Substitutions in a minibinder against a peptide ligase

The target is UDP-N-acetylmuramoyl-tripeptide--D-alanyl-D-alanine ligase from Hyphomicrobiales.

Target sequence: MTVLWDKQTLLSVMNGLSIGCLPETFSGVSIDSRSLIEGDIFFCIKGNSLDGHDFAAQAYAKGAGVLVVAQNRLAEMKALAAPLIVVPDVLKALEKLAQAARERSKATIIAVTGSVGKTTTKEALKQALKTVGKVYANPGSFNNCWGVPLTLARMPANSDYGIFEIGMNHKDEIRPLVKLVRPHVALITHISAGHIGFFKNLEEIADAKAEIFEGLDDEGVALLNADSHFFSRLVQKAEQCGVKKS

Starting binder sequence: MRYSVRSKEGIKTYTRKDLIKKLGLDGDDGDLSKEAVFRKIQNNKDNSDESIVKRIQLVQILRFD

Structure prediction before any mutation:
């Protein structure tokens, strides 16, 4: 298995306290014990209805190299006699690891959002780029506040291209995710009312998706459909991001 | 369909034909069908930053043409 993270970097990045005998290297990252692969770093994420700490024993039994646990669950987790990394907030620790993955990466990073066509675009780009380098792309279901940090942390250091699909249900959801991704190229596939949620109109949806441009630096590019009804609005949003970053 | 690039250099707008020419995909057998152009993209070994951005733009155009 290829080394994804070493122990020293992992502990330093998360500012975590190690307990037990940790392996020197780790080959993957997981938040779901059902899909865990031997050698993974397992992050015990507390979600809306489930708590990953309740699956820590199963994760360890399946071959997790280490369990990342919250300080306030440590007393319970010690009973497992498993290697632990203790942090104040497990999701924040995963976000720190995602940031470190992005920082070490030399890959060209492409961020994709839109109402429809995100997954199809991601797959077409993956096929178009695989002949010029090693391509990493997040699975389509991993496009939210847990999935984007997880898939960033999974990106191999030797990737040449990273393609990150980013989804949202509400405004202000893309913004924090794209700040982690820090794309060189950001694009919006399509704007429609397909899954409106808490939006009043298509303009609000367009504005929420335009948050993807906020991750670009002054060297980054926004790709815009010049024939879109929202072209002028999206150009204005991309221009505002450029001024903010300069 | 046309795609614009917004970068620090401003806005540039490209058609499918523009991108095919700029990527050097128009000189072989004359087959410029969606499928043929996509295969030519896959066979293009130019990995410069400029070429990659144009490749991404062309892929997007081909999906919606």
């Amino acid at each position: 298995m290829t080394v994804l993270w070493d122990k020293q970097t992992l502990l330093s990045v998360m500012n975590g306290l190690s307990i037990g005998c940790l392996p020197e290297t780790f080959s993957g990252v997981s938040i779901d014990s059902r899909s865990l692969i031997e050698g993974d770093i397992f992050f015990c994420i507390k979600g809306n209805s489930l708590d990953g700490h309740d699956f820590a024993a199963q994760a360890y039994a399946k071959g997790a190299g280490v369990l990342v646990v919250a300080q306030n669950r440590l007393a319970e987790m010690k009973a497992l006699a498993a290697p632990l990394i203790v942090v104040p907030d497990v999701l924040k620790a995963l976000e720190k690891l995602a940031q470190a993955a992005r920082e070490r990466s030399k890959a060209t990073i492409i961020a994709v959002t839109g109402s429809v066509g995100k997954t199809t675009t991601k797959e077409a780009l993956k096929q178009a780029l695989k002949t010029v380098g090693k391509v990493y792309a997040n699975p389509g279901s991993f496009n939210n506040c847990w999935g984007v940090p997880l898939t960033l942390a999974r990106m191999p250091a030797n990737s040449d291209y990273g393609i990150f699909e980013i989804g949202m249900n509400h405004k202000d959801e893309i913004r924090p995710l794209v700040k982690l991704v820090r794309p060189h190229v950001a694009l919006i596939t399509h704007i429609s009312a397909g899954h409106i949620g808490f939006f009043k109109n298509l303009e609000e949806i367009a504005d929420a998706k335009a948050e993807i441009f906020e991750g670009l630096d002054d060297e980054g590019v926004a790709l815009l459909n010049a024939d879109s009804h929202f072209f002028s609005r999206l150009v204005q949003k991309a221009e505002q991001c450029g001024v903010k970053k300069s | 369909m046309r795609y614009s690039v917004r970068s620090k250099e401003g806005i540039k707008t490209y058609t499918r034909k523009d991108l095919i020419k700029k990527l050097g995909l128009d000189g072989d057998d004359g087959d410029l069908s969606k499928e043929a152009v996509f295969r030519k993209i896959q066979n293009n070994k130019d990995n410069s930053d400029e070429s990659i951005v144009k490749r991404i733009q062309l892929v997007q155009i081909l999906r919606f043409d």

All structures and effects on binding described here are computed predictions, not measurements.

Problem 1. Is the binder's Ile41Phe variant predicted to bind better or worse than the starting design?

Solution. Worse; predicted binding drops. In the binder's second helix, either side chain touches target Ala128, while a backbone hydrogen bond to target Thr131 passes from binder Gln42 to Phe41. These contacts do not explain the decline. The start remains the parent sequence, meaning the best design so far, on which the next trial builds.

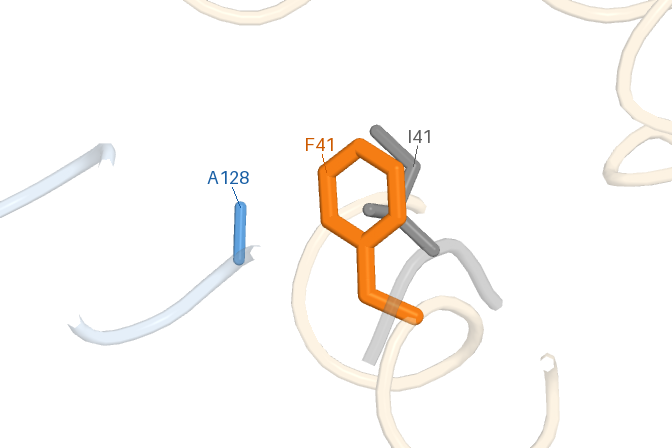
Ile41Phe beside target Ala128, with the old side chain gray, the new one orange and target residues blue. In every panel, a dashed line is a polar contact in that particular model; some don't hold up in repeat predictions, and the text doesn't count them.

Problem 2. Do Phe38Asn and Asn44Tyr together improve predicted binding over the parent sequence?

Solution. No, it declines sharply, and the binder cannot be placed reliably. Phe38, in the second helix, originally covers target Ala124, Gln127 and Ala128, whereas loop residue Asn44 only grazes target Thr131 and Val132. Losing the aromatic cover is a plausible cause, but neither substitution is tested alone.

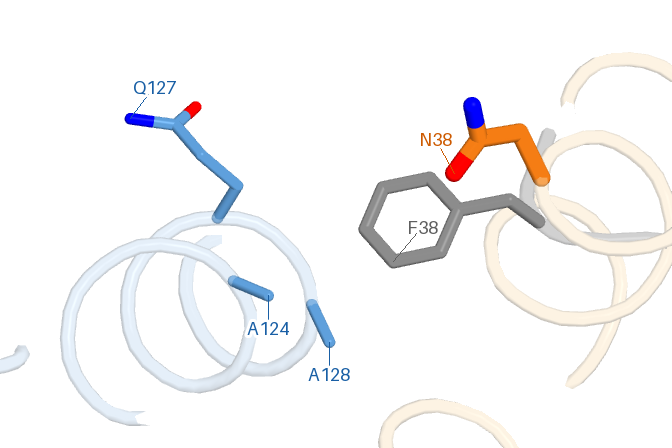
Phe38Asn with target Ala124, Gln127 and Ala128.

Problem 3. Is Arg63Leu predicted to strengthen or weaken binding?

Solution. It is predicted to strengthen it, and joins the parent sequence. In the binder's third helix, leucine keeps arginine's contacts with target Thr120 and Ala124 and adds Thr121. Binder Gln60 also settles against target Thr121, and binder Phe64 against target Gly117. A compact nonpolar side chain probably suits the methyl groups on this target helix.

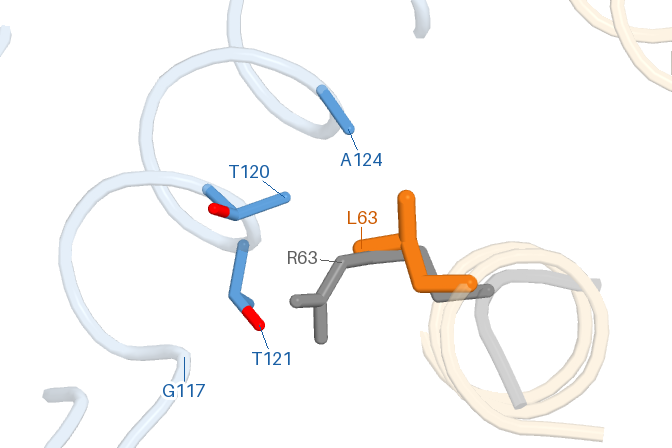
Arg63Leu with target Gly117, Thr120, Thr121 and Ala124.

Problem 4. Does Ile41Lys push predicted affinity up or down?

Solution. Far down. Isoleucine rests on target Ala128, but lysine finds no lasting partner. The binder shifts, separating its Met1 from target Asn225 and its Phe38 from target Ala124. Together with the phenylalanine trial, this suggests that position 41 prefers a moderately sized aliphatic residue.

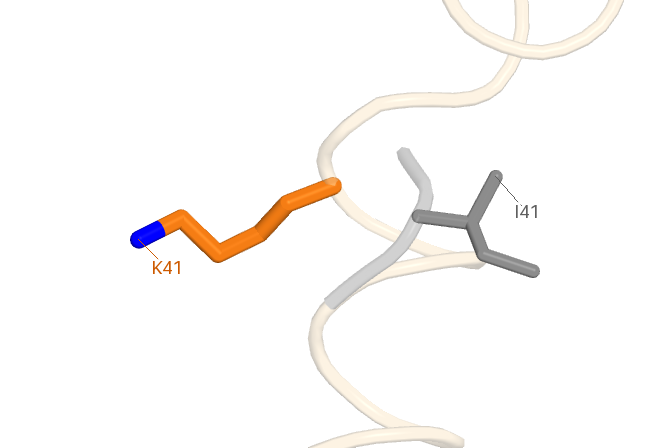
Ile41Lys with the earlier binder overlaid on the variant's pose and no target residue near enough to draw.

Problem 5. What is Glu9Lys expected to do to binding?

Solution. Likely nothing, so the parent sequence stands. This loop glutamate only brushes target Ser246, and lysine makes no consistent contact, which may be why reversing the charge matters so little.

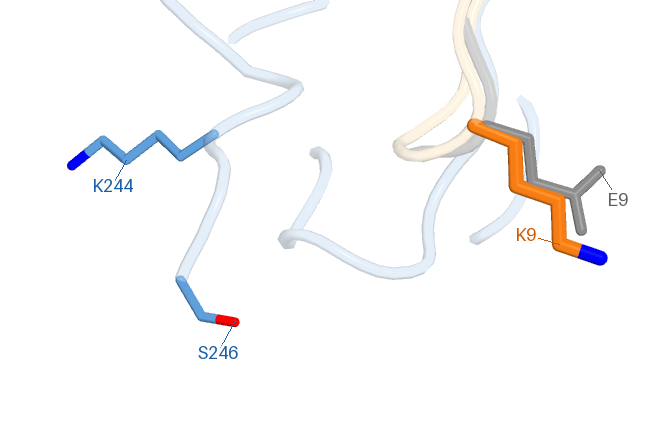
Glu9Lys with target Lys244 and Ser246.

Problem 6. Is the Ile56Trp variant expected to bind better or worse than the parent sequence?

Solution. Much worse; predicted binding drops steeply, with no dependable bound arrangement. Ile56 extends from the third helix into a hydrophobic patch formed by target Ile110, Leu125, Val185 and Leu223. Tryptophan is also hydrophobic, but probably too large for that space.

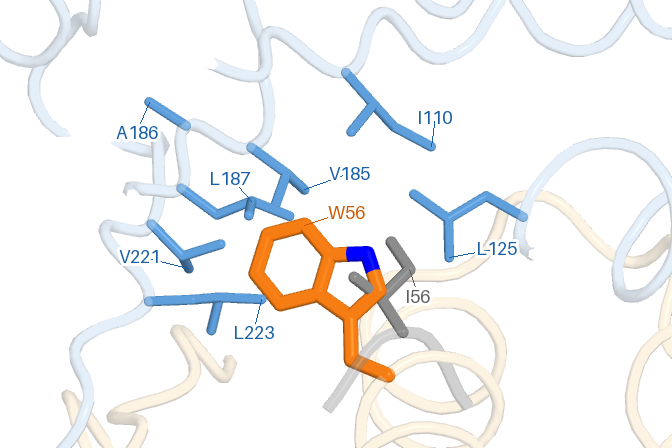
Ile56Trp overlaid on the parent's pose, among target residues including Ile110, Leu125, Val185 and Leu223.

Problem 7. Compared with the parent sequence, does Val5Pro improve modelled binding?

Solution. No, it declines greatly. Valine in the binder's first strand touches target Val221 and Leu223; proline keeps only Val221. The binder moves, its Arg2 losing a backbone hydrogen bond with target Ala226 as its Gly10 gains one with target Ala222. Proline restricts the backbone and lacks an amide hydrogen, so it probably disrupts this strand's pairing with the target.

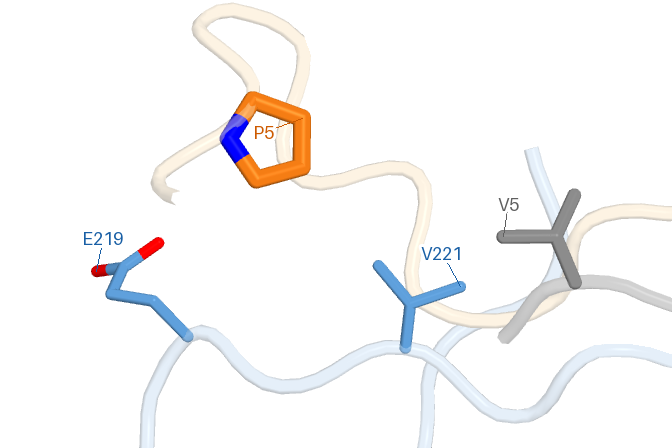
Val5Pro with target Glu219 and Val221, the earlier binder overlaid on the variant's pose.

Problem 8. Are Glu9Lys and Val59Pro together predicted to strengthen or weaken binding?

Solution. They are predicted to weaken it severely, leaving the binder's placement uncertain. Val59, in the third helix, normally lies against target Ala124 and Leu125. Since the loop substitution Glu9Lys changes little alone, proline is the likely cause, presumably by distorting the helix.

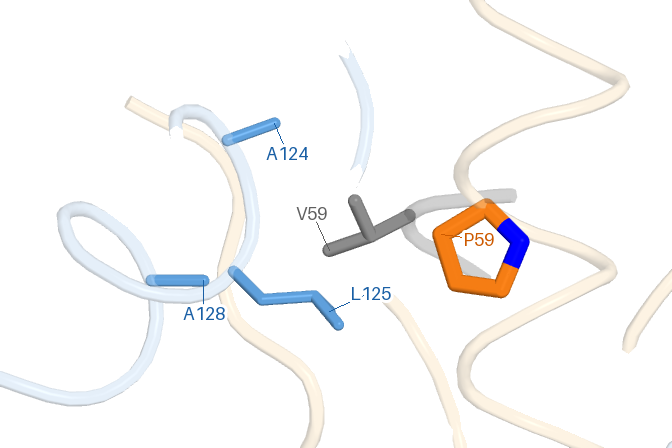
Val59Pro overlaid on the parent's pose, with target Ala124, Leu125 and Ala128.

Problem 9. Do Arg55Ser and Leu63Phe together move computed affinity up or down?

Solution. Down, by a large margin. Both sit in the third helix. Arg55 leans on target Ala128 and hydrogen-bonds to its backbone, whereas serine merely skims target Leu125 and Leu129. Phe63 retains target Thr120 and Ala124 but loses Thr121. Binder Tyr3 also loses contact with target Ile188, Leu223 and Leu224, although other contacts form elsewhere. Either substitution, or both, could be responsible.

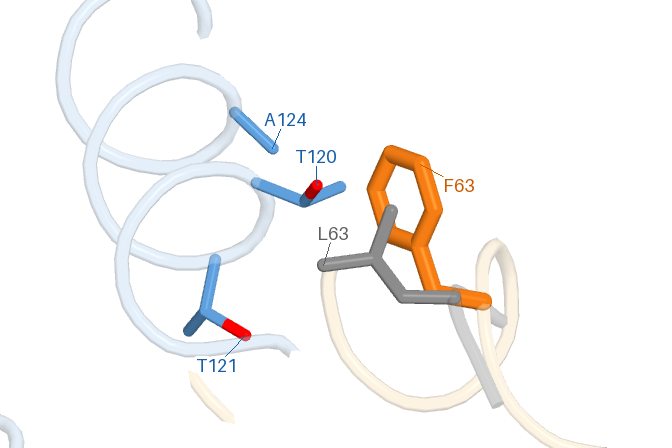
Leu63Phe with target Thr120, Thr121 and Ala124.

Problem 10. What is Asp49Phe predicted to do to binding?

Solution. Likely enhance it, and the substitution is carried forward. Aspartate, early in the third helix, has no stable target partner. Phenylalanine reaches target Thr108, His184, Val185 and Val221, and binder Gln42 gains a hydrogen bond to the backbone of target Gln127. The ring probably helps by burying an underused part of the target's strands.

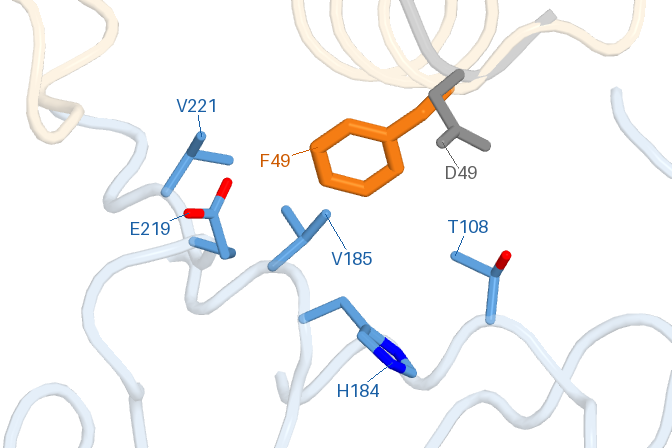
Asp49Phe with target Thr108, His184, Val185, Glu219 and Val221.

Problem 11. Is a variant with Tyr3Met and Arg6Ile predicted to bind better or worse than the parent sequence?

Solution. Better; predicted binding improves, and both first-strand substitutions are kept. Met3 holds tyrosine's contacts with target Leu223, Leu224 and Asn225, but gives up Leu187 and a hydrogen bond to the Ile188 backbone. Ile6 preserves the backbone pairing with target Ala222 and trades contact with target Glu239 for Ala222, Leu224, Val235 and Val243. That hydrophobic fit may explain the gain, though the trial does not separate the substitutions.

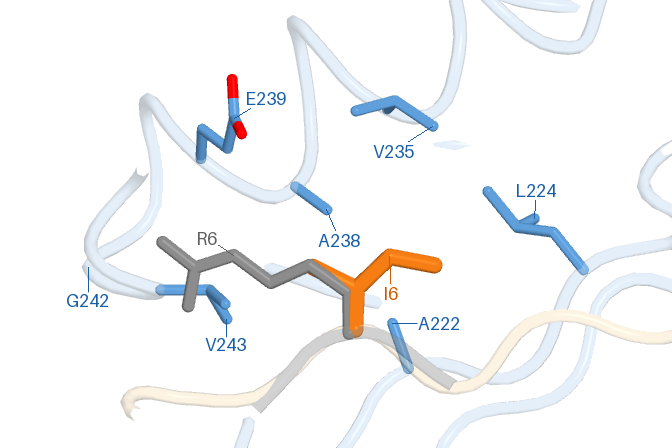
Arg6Ile among target residues including Ala222, Leu224, Val235, Glu239 and Val243.

Problem 12. Does Met3His improve predicted binding over the parent sequence?

Solution. No, it is on a par, and methionine stays. Histidine still touches target Leu223 and Leu224, losing Asn225 but hydrogen-bonding to the Leu224 backbone. Binder Val59 also parts from target Ala124. The new bond may offset these losses.

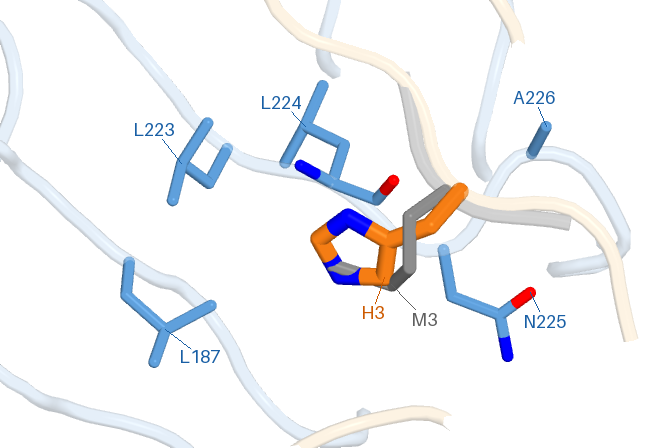
Met3His with target Leu187, Leu223, Leu224, Asn225 and Ala226.

Problem 13. Is Phe64His predicted to strengthen or weaken binding?

Solution. Neither; predicted binding stays about the same, and the parent sequence is retained. At the end of the third helix, phenylalanine touches target Gly117, while histidine has no persistent partner. This peripheral contact appears to contribute little.

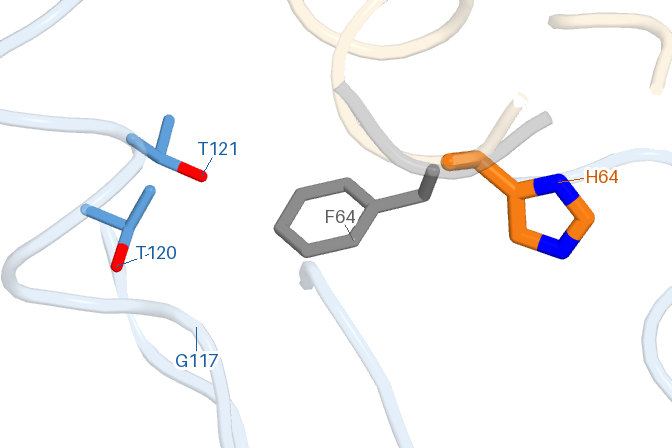
Phe64His with target Gly117, Thr120 and Thr121.

Problem 14. Does Gln57Glu push modelled affinity up or down?

Solution. Neither direction, it seems, so glutamine remains. Both residues reach from the third helix to target Leu223. Their similar shapes probably preserve that contact despite the added charge.

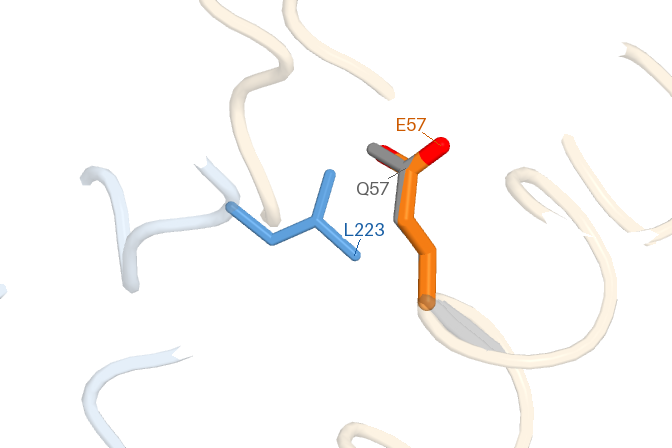
Gln57Glu with target Leu223.

Problem 15. What is Lys45Ile expected to do to binding?

Solution. Likely nothing, and it is not kept. Either loop residue makes only glancing contact with target Val132, so isoleucine presumably has little surface to bury. Binder Lys8 gains contact with target Glu219, without evident benefit.

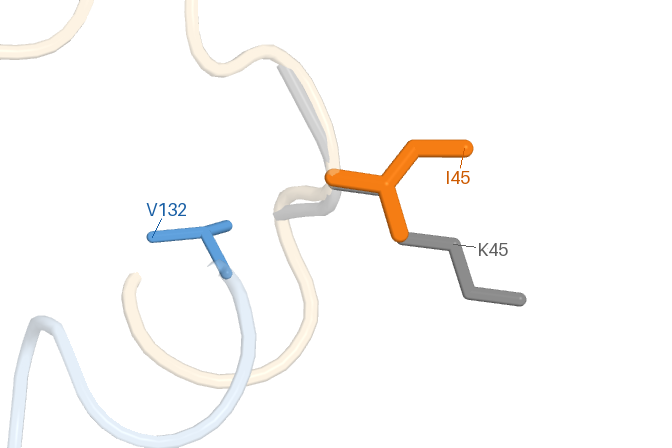
Lys45Ile with target Val132.

Problem 16. Is the Phe49Tyr variant predicted to bind better or worse than the parent sequence?

Solution. Neither; it is about the same, and phenylalanine stays. Tyrosine keeps target Thr108, His184 and Val185 and adds a hydrogen bond to the His184 backbone, but loses Val221. Binder Val53 also loses target Leu223. The shared aromatic ring seems to be what matters.

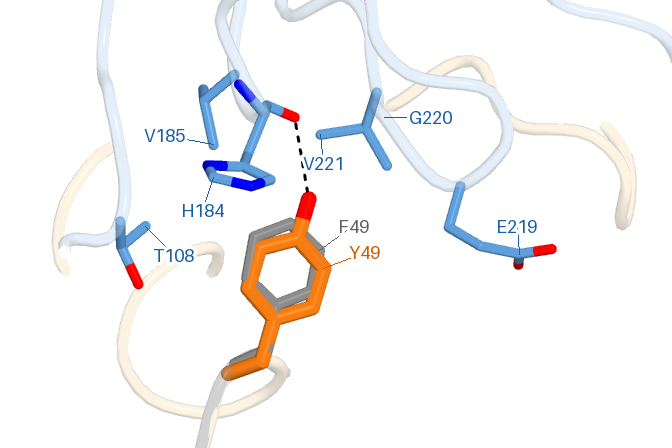
Phe49Tyr among target residues including Thr108, His184, Val185 and Val221.

Problem 17. Do Arg2Glu and Val5Lys together improve computed binding?

Solution. No, it is on a par, and neither is adopted. In the binder's opening loop, Glu2 replaces a salt bridge to target Asp227 with a nearby like charge, yet keeps the backbone hydrogen bonds to target Ala226 and Asp227. Lys5 still touches target Val221 and Leu223, probably through its hydrocarbon stem. Given the proline result, backbone geometry appears more important here than charge.

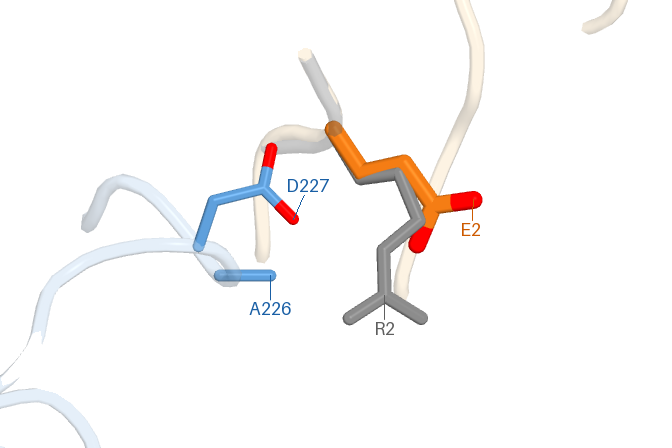
Arg2Glu with target Ala226 and Asp227.

The best design overall comes from trial 11 and carries Tyr3Met, Arg6Ile, Asp49Phe and Arg63Leu. It is predicted to bind far better than the start, with a confidently modelled interface.

Final binder sequence: MRMSVISKEGIKTYTRKDLIKKLGLDGDDGDLSKEAVFRKIQNNKDNSFESIVKRIQLVQILLFD

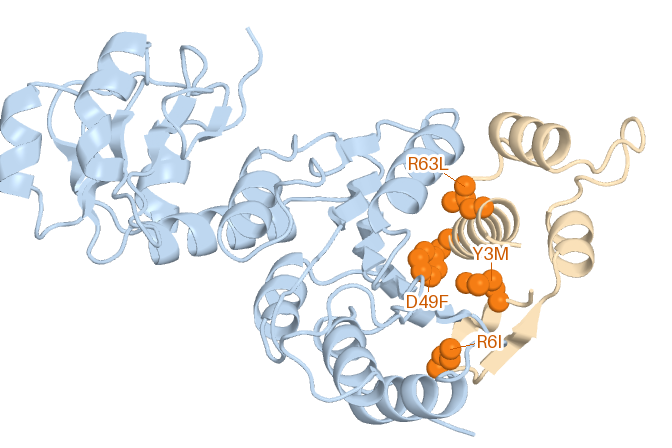
The final complex, with the target pale blue, the binder pale orange and side chains that differ from the start as orange spheres.

The predictions favor a binder whose positions 2, 4 and 6 pair through the backbone with target Ala226, Leu224 and Ala222. Hydrophobic Ile6 is favored in combination with Met3, and histidine serves about equally at position 3.

On the binder's helices, they favor an aromatic ring at 49 and isoleucine at 56 against the target's strands, with leucine at 63 beside target Thr120, Thr121 and Ala124. Binder Ile41 is worth preserving, as are Phe38, Arg55 and Val59, although evidence for those three comes from paired substitutions. Binder positions 9, 45, 57 and 64 tolerate the replacements tried. The predictions argue against proline in the contacting strand or third helix, tryptophan's bulk at 56, and phenylalanine or lysine at 41.